The target was a cyclic-phosphate processing Receiver domain-containing protein from Planctomycetia, possibly just one domain of it: MKFLLMLEDDLDRIRRFKAIVARHYPSAILTVARTAPDFKTAYWSLTEMPDLICLDHDLFTDSLNDPDPGDGRDVADFLVTRLAKCPALIHSTNAAAADSMLYSMREGGWTVDRIAPIGEEWIETYWYPTACEMIARGNDLTNQERIG

The starting design was a 93-residue minibinder: SEEEKRRREDLKIVVEVIKFLLGLLDKLDLENNMDEAEKVVQEVAKKVMKETKSKRIIFHMENLASMFLNSGTLKEYKARLEDLYERIKALVQ

A model of the two together, with the target as the first chain:
Amino acid sequence: MKFLLMLEDDLDRIRRFKAIVARHYPSAILTVARTAPDFKTAYWSLTEMPDLICLDHDLFTDSLNDPDPGDGRDVADFLVTRLAKCPALIHSTNAAAADSMLYSMREGGWTVDRIAPIGEEWIETYWYPTACEMIARGNDLTNQERIG
Amino acid sequence: SEEEKRRREDLKIVVEVIKFLLGLLDKLDLENNMDEAEKVVQEVAKKVMKETKSKRIIFHMENLASMFLNSGTLKEYKARLEDLYERIKALVQ
């Protein structure tokens, strides 16, 4: 686990995501974008392909004057146009939107899964172990496909 | 390690492509002609992608081509390329 890119707007969740990644991987970089446009800007500015892309769906503004943050479907629509792919993990309470994103990204050739953010400790209990497993699986496939 | 050696080799290729693009865009007498600059970048990126199996190189080539979607002028695009060049170059030194 070295580079993660996340779409998430909830400050409490962002703190908890950063805490568990830093506890286990102090040198890992977790980049968080709070809007769909900011996610795309961050994506284009990366120096490395992420080991995992992490997506919520519903995004909220801090005030009524803030621009439309978009949603996770906007990011999924962007990602399905990419040739370079990595594992992706969807964490949304909006089950219909999560299913739609999952289907769209899988049709676009992405290795993608979802978890339901249910329970007080879902980041530590479900998200983190799943993220680690997906990264490990993606690394194995990449190594098998690299022929020197 | 072998993986780190391949990462550095791949990133050196990306640095050289960006350096080549910056030189080419400097020679273009088409200030504010974003369409022609985008076509040149897309053609270079496509050629590089055809010559590699590296996901890392492909990731960067796609980003160079699509970065025009979020750039207002050639000067803005070149500034973004220069920033990316310096940041990746620092990783491979």
């Amino acid at each position: 686990m070295k580079f993660l890119l996340m779409l998430e707007d909830d400050l409490d969740r962002i703190r908890r995501f950063k805490a568990i990644v830093a506890r286990h991987y102090p040198s890992a970089i977790l980049t968080v974008a709070r809007t769909a446009p900011d996610f795309k800007t961050a994506y284009w500015s990366l120096t490395e392909m992420p080991d995992l892309i992490c997506l919520d769906h519903d995004l909220f503004t801090d005030s009524l004057n803030d621009p439309d943050p978009g949603d996770g479907r906007d990011v999924a629509d962007f990602l399905v146009t990419r040739l370079a792919k990595c594992p992706a993990l969807i964490h949304s309470t909006n089950a219909a939107a999560a299913d739609s994103m999952l289907y769209s990204m899988r049709e676009g050739g992405w290795t993608v899964d979802r978890i339901a953010p249910i329970g007080e400790e879902w980041i530590e209990t479900y998200w983190y172990p799943t993220a680690c497993e997906m990264i490990a699986r993606g690394n194995d496939l990449t190594n098998q496909e690299r022929i020197g | 390690s072998e993986e780190e050696k391949r990462r550095r080799e791949d990133l050196k290729i990306v640095v050289e492509v960006i350096k080549f693009l910056l030189g080419l865009l400097d020679k273009l007498d088409l200030e504010n002609n974003m369409d022609e600059a985008e076509k040149v970048v897309q053609e270079v990126a496509k050629k590089v992608m055809k010559e590699t199996k590296s996901k890392r190189i492909i990731f960067h080539m796609e980003n160079l081509a699509s970065m025009f979607l979020n750039s207002g002028t050639l000067k803005e695009y070149k500034a973004r390329l220069e920033d990316l060049y310096e940041r990746i170059k620092a990783l491979v030194q």

The site centred on two stretches of the target. One ran from helical Y43, W44 and S45 into a loop carrying L46, T47, E48, M49 and P50. The other ran from helical F78 and T81 into the loop of R82, L83, A84 and K85, with T142 to R146 nearby. The binder met this surface mainly with helix 3, helped by helices 1 and 4. All structures and binding effects below came from a model, so experiments might tell a different story.

Trial 1 made the replacement H60→S in binder helix 3, where histidine had rested against target T47 and hydrogen-bonded to its backbone. Predicted affinity fell. Serine only grazed T47, probably being too short to reach the backbone, and binder K55 lost its contacts with target A84 and T142. The starting sequence remained the working design.

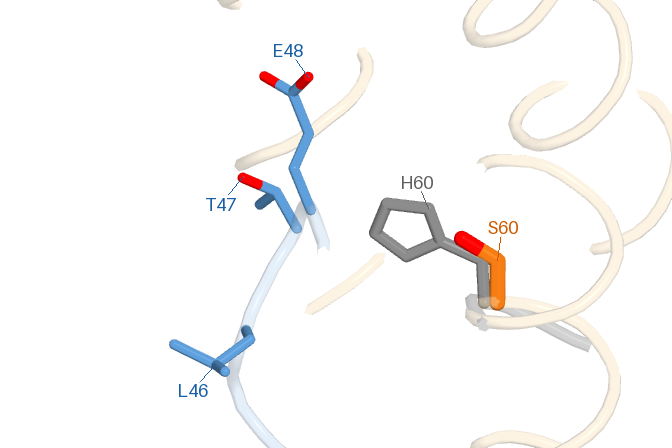
H60→S, with the old side chain in gray, the new one in orange, and target L46, T47 and E48 in blue. Here and below, any dashes link polar atoms that lie close in one sampled model; some don't hold up in repeat predictions, and the text doesn't count them.

Trial 2 tried E62→M on the same helix. The glutamate had lain against target R82 and L83 and hydrogen-bonded to the backbone of L83 and A84. Computed binding went down sharply, and the model could not place the variant reliably. Methionine has similar reach but no carboxylate to accept bonds from backbone NH groups, which may have left that loop unanchored.

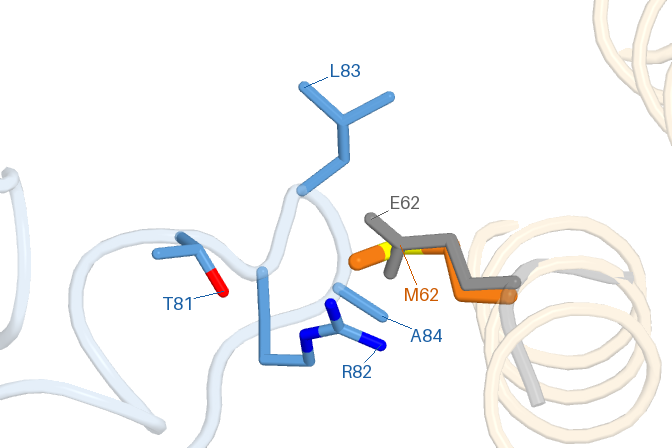
E62→M overlaid on the earlier design's pose, beside target T81, R82, L83 and A84.

In trial 3, F59→I replaced a helix 3 ring nestled among target Y43, L46, E48, M49 and A84. Predicted affinity decreased greatly, with no dependable bound arrangement. Isoleucine is also hydrophobic, but it is smaller and branches next to the backbone, so it likely fitted this pocket poorly.

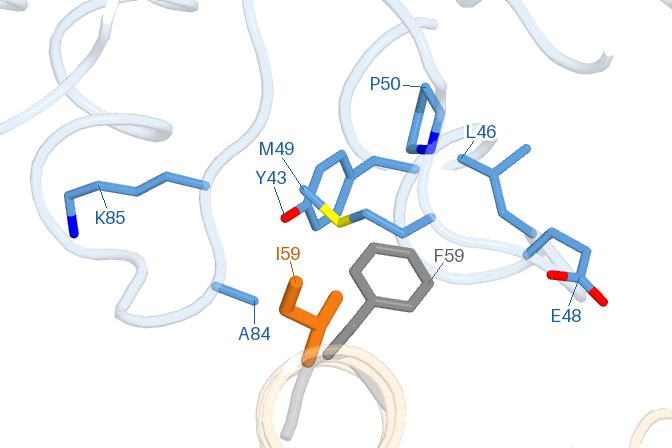
F59→I superimposed on the earlier pose, among target residues including Y43, L46, M49 and A84.

Trial 4 moved to helix 1 with L11→G, at a leucine that had only brushed target T47 and E48. Predicted affinity fell steeply. Glycine made no lasting target contact, and binder K55 traded target A84 and K85 for a salt bridge with E145. Leucine's faint contacts hardly explain so large a loss; perhaps glycine destabilized the helix or its packing within the binder.

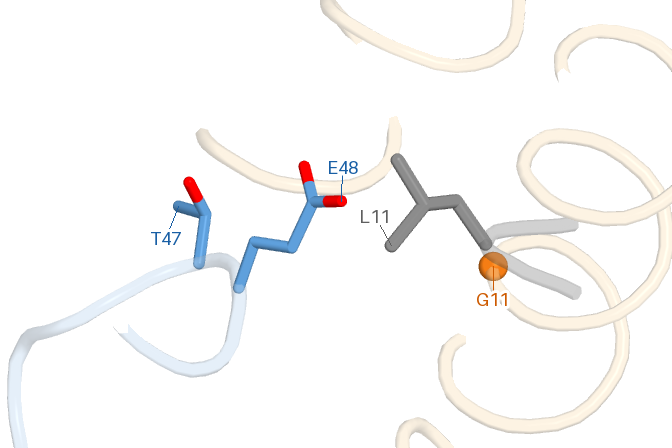
L11→G near target T47 and E48.

Trial 5 introduced S66→N in helix 3, where serine had hydrogen-bonded to target W44 and R82. The replacement was predicted to diminish binding. Asparagine leaned on W44 but kept neither bond, and binder K55 let go of target A84 and T142. The neutral amide seemingly offered too little in return for serine's polar contacts.

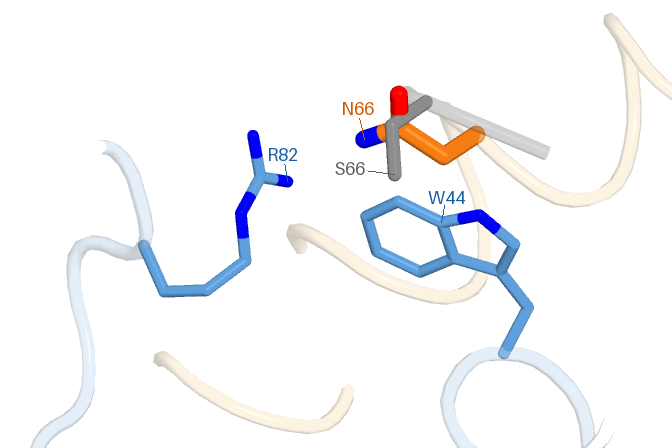
S66→N beside target W44 and R82.

N63→G, in trial 6, removed a helix 3 side chain that had sat against target Y43 and W44 and hydrogen-bonded to the Y43 backbone. Computed binding went far down. Glycine scarcely reached W44, binder S66 went from bonding with that tryptophan to simply touching it, and binder K55 lost target A84 and T142. The missing anchor and glycine's poor helix propensity could both have contributed.

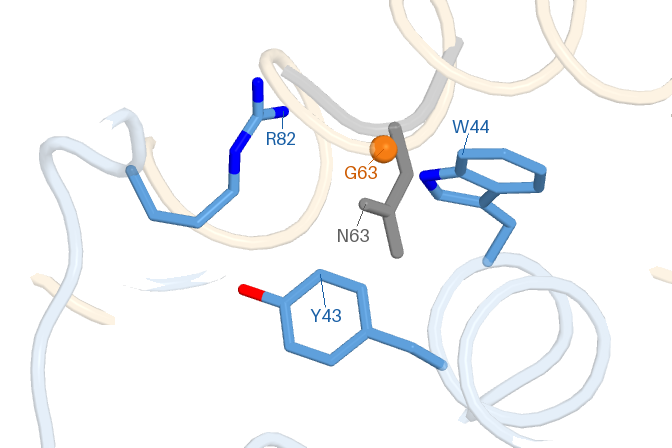
N63→G with target Y43, W44 and R82.

Trial 7 tested S66→W, again replacing the serine bonded to target W44 and R82. A large decrease in predicted affinity followed. The indole lay against target W44, F78 and R82 without those hydrogen bonds, while binder K55 lost target A84, K85 and T142. Broader packing apparently could not replace a polar partner for R82, and the bulk may have shifted the helix.

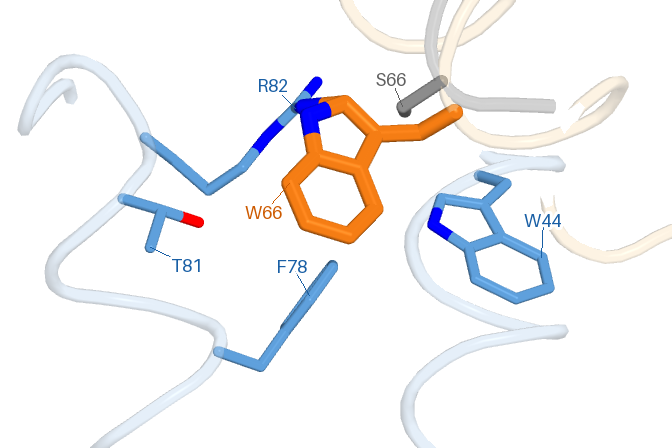
S66→W among target W44, F78, T81 and R82.

Trial 8 exchanged the same serine, with its bonds to target W44 and R82, through S66→D. Predicted affinity rose. Aspartate rested on W44 and formed a salt bridge with R82, although binder K55 lost its bond to target T142. Since similarly sized asparagine had lowered predicted affinity, the negative charge was the likely source of the gain. D66 became part of the working design.

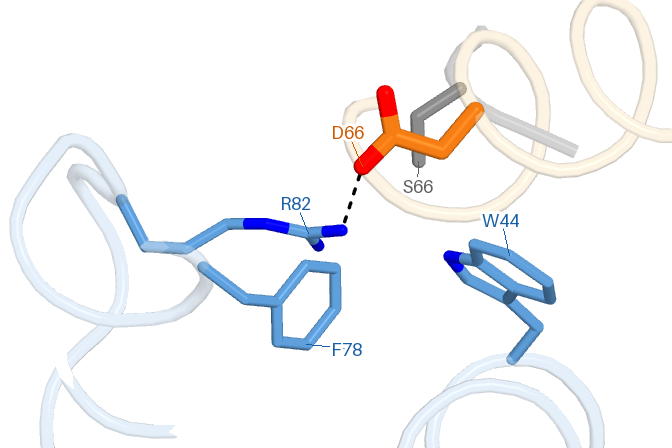
S66→D next to target W44, F78 and R82.

Trial 9 made V40→I in binder helix 2, at a valine with no persistent target contact. Computed binding stayed about level. Isoleucine did not engage the target either, as might be expected of a conservative change away from the interface, and the working design kept V40.

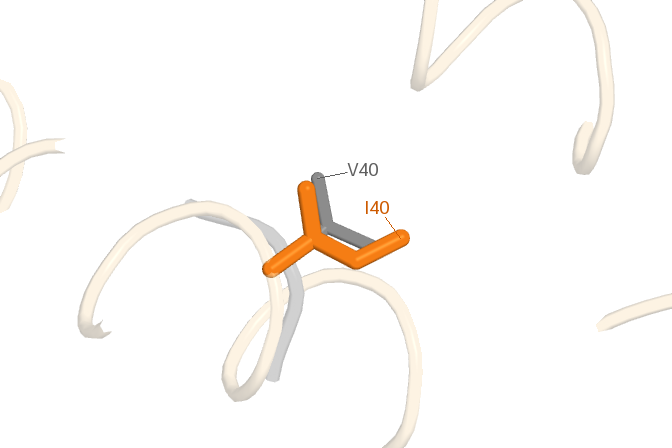
V40→I, with no target residue near enough to draw.

Trial 10 used N63→Q. In the working design, this asparagine touched target Y43 and W44 and hydrogen-bonded to both the Y43 backbone and R82. Predicted affinity decreased sharply. Glutamine preserved the Y43 and W44 contacts but lost the R82 bond. Binder K55 moved from target A84 and K85 to E145, and binder E3 and R6 picked up target R146. The extra methylene probably spoiled a close fit and nudged the binder aside.

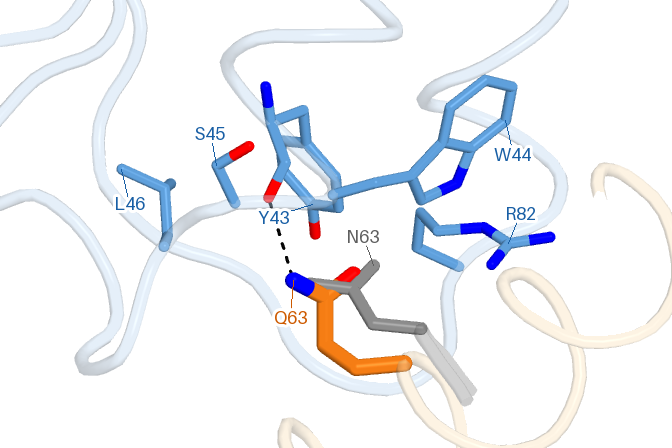
N63→Q with target Y43, W44, S45, L46 and R82.

In trial 11, E62→G took out the glutamate that touched target R82 and L83 and bonded to the L83 and A84 backbone. This was predicted to diminish binding greatly, and no trustworthy complex emerged. With methionine and glycine faring alike, the carboxylate itself appeared to matter.

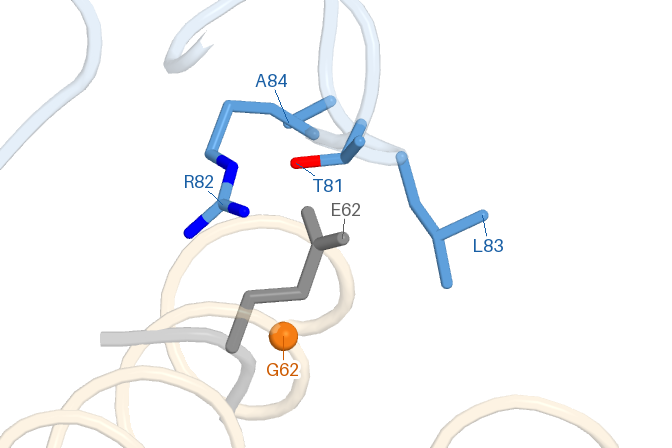
E62→G by target T81, R82, L83 and A84.

Trial 12 repeated F59→I, now alongside binder D66, at the ring enclosed by target Y43, L46, E48, M49 and A84. Computed binding again went down steeply, and the binder's placement was uncertain. The added salt bridge evidently could not offset a poorly filled pocket.

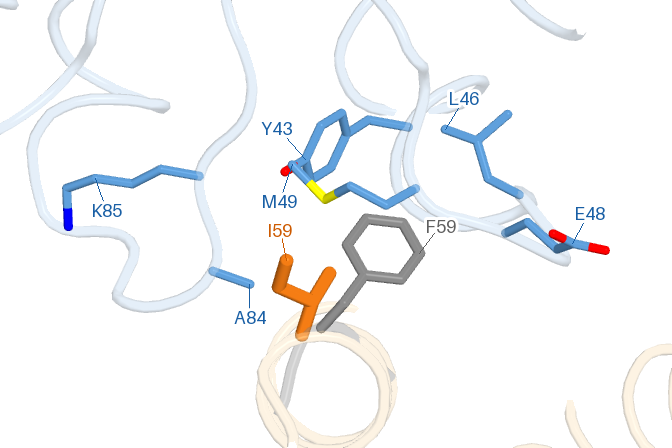
F59→I laid over the earlier pose, with target Y43, L46, E48, M49, A84 and K85.

Trial 13 turned to helix 4 with R87→T. Arginine had hydrogen-bonded to the backbone of target S45 and lain along T47. Predicted affinity fell a long way, and the model settled on no convincing complex. Threonine can donate a hydrogen bond too, but presumably could not span the distance.

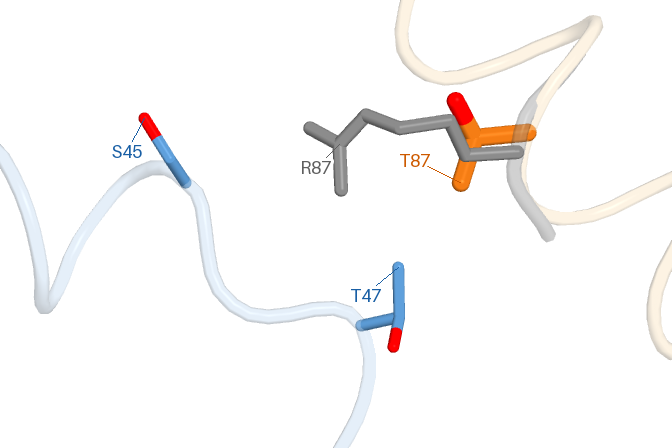
R87→T placed on the earlier pose, near target S45 and T47.

Trial 14 made D66→R, replacing the aspartate that touched target W44 and paired with R82. Predicted affinity decreased heavily. Arginine still met W44 but brought a positive charge close to R82. Binder I58 took over from K55 against target A84, and binder L91 lost target T47. Swapping attraction for repulsion was the likely cause, in keeping with the other results at this position.

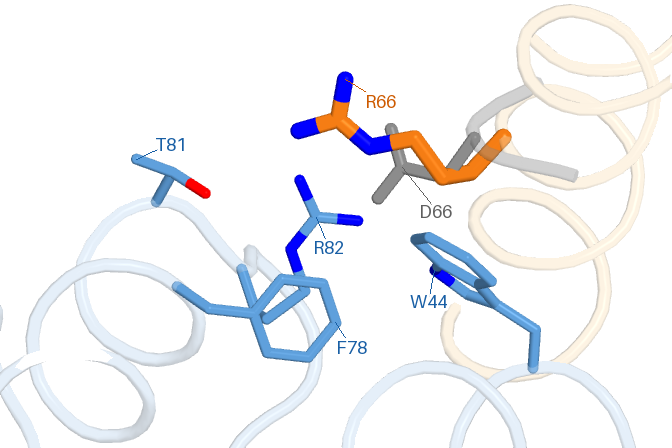
D66→R facing target W44, F78, T81 and R82.

With F59→A, trial 15 put a methyl group where the ring had contacted target Y43, L46, E48, M49 and A84. Computed binding went down drastically. No reliable bound position was found, plausibly because alanine left the pocket mostly empty.

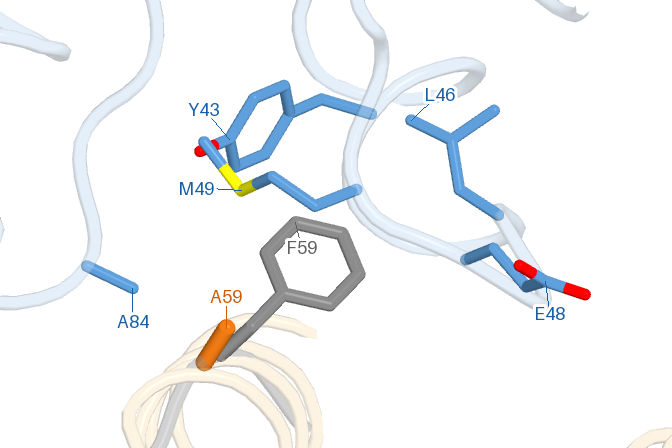
F59→A overlaid on the earlier pose, amid target Y43, L46, E48, M49 and A84.

Trial 16 tried F59→L in that same pocket, where phenylalanine reached from target Y43, L46, E48 and M49 across to A84. Predicted affinity fell, though less than with isoleucine or alanine. Leucine kept all those neighbours except A84, which binder I58 now touched. Binder R56 gained a salt bridge with target E48, while binder R87 and I88 stopped pressing on target T47. Leucine's shape probably mimicked the ring better than the other replacements had, without filling the whole space.

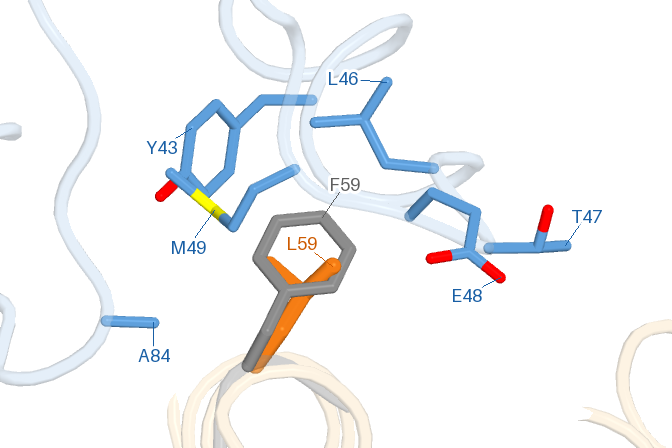
F59→L surrounded by target Y43, L46, T47, E48, M49 and A84.

Trial 17 introduced L91→K near the end of helix 4, where leucine had rested on target T47. The replacement was predicted to boost binding. Lysine kept that contact, added a hydrogen bond to T47, and lay against target E48 in a salt bridge. Its hydrocarbon stem likely stood in for leucine while its amine served the polar, acidic loop. K91 joined the working design.

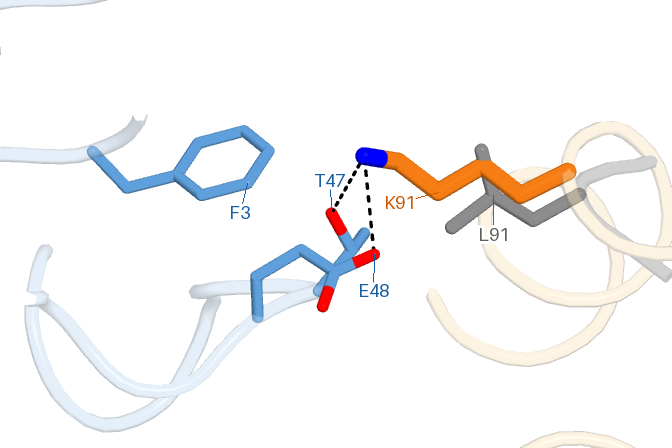
L91→K with target F3, T47 and E48.

Trial 18 made E82→Q in binder helix 4, at a glutamate lacking any stable target contact. Predicted affinity was essentially unchanged. Glutamine also stayed clear of the target, suggesting that this charge mattered little to the interface, and the replacement was not kept.

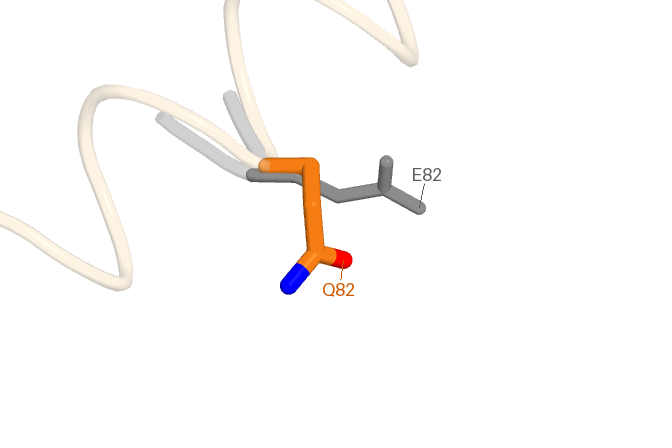
E82→Q, with no target residue within drawing range.

The best design overall carried S66→D and L91→K, with a confidently modelled interface and a predicted affinity far above that of the start: SEEEKRRREDLKIVVEVIKFLLGLLDKLDLENNMDEAEKVVQEVAKKVMKETKSKRIIFHMENLADMFLNSGTLKEYKARLEDLYERIKAKVQ

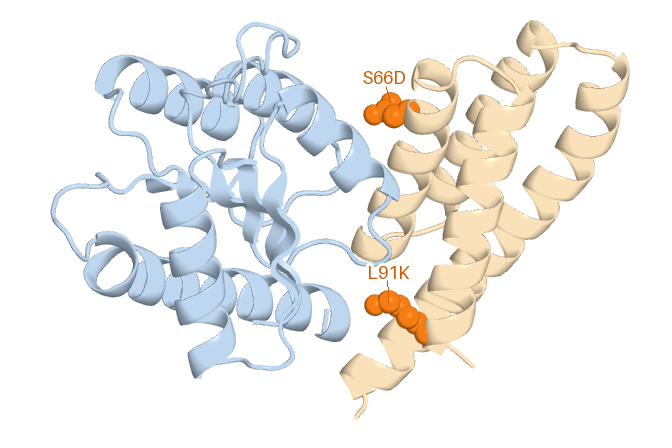
The final complex, with the target in pale blue, the binder in pale orange and the side chains changed from the start as orange spheres.

For this target, the predictions favored a helix with phenylalanine at binder position 59, filling the pocket between target Y43, the L46 to P50 loop and A84. Around it they favored polar side chains of the right length to bond with the target's backbone: binder H60 to target T47, E62 to target L83 and A84, N63 to target Y43, and R87 to target S45. The gains came from complementary charges that also packed against the surface, with aspartate at binder 66 meeting target W44 and R82, and lysine at binder 91 meeting target T47 and E48.

On the binder, the predictions argued against smaller aliphatic residues at 59, shortening 60 or 87, removing the carboxylate at 62, and lengthening or deleting the side chain at 63. They also disfavored a neutral amide, a bulky ring or a positive charge at 66, and glycine at 11, even though that position hardly met the target. Conservative changes away from the interface, at binder 40 and 82, made little predicted difference.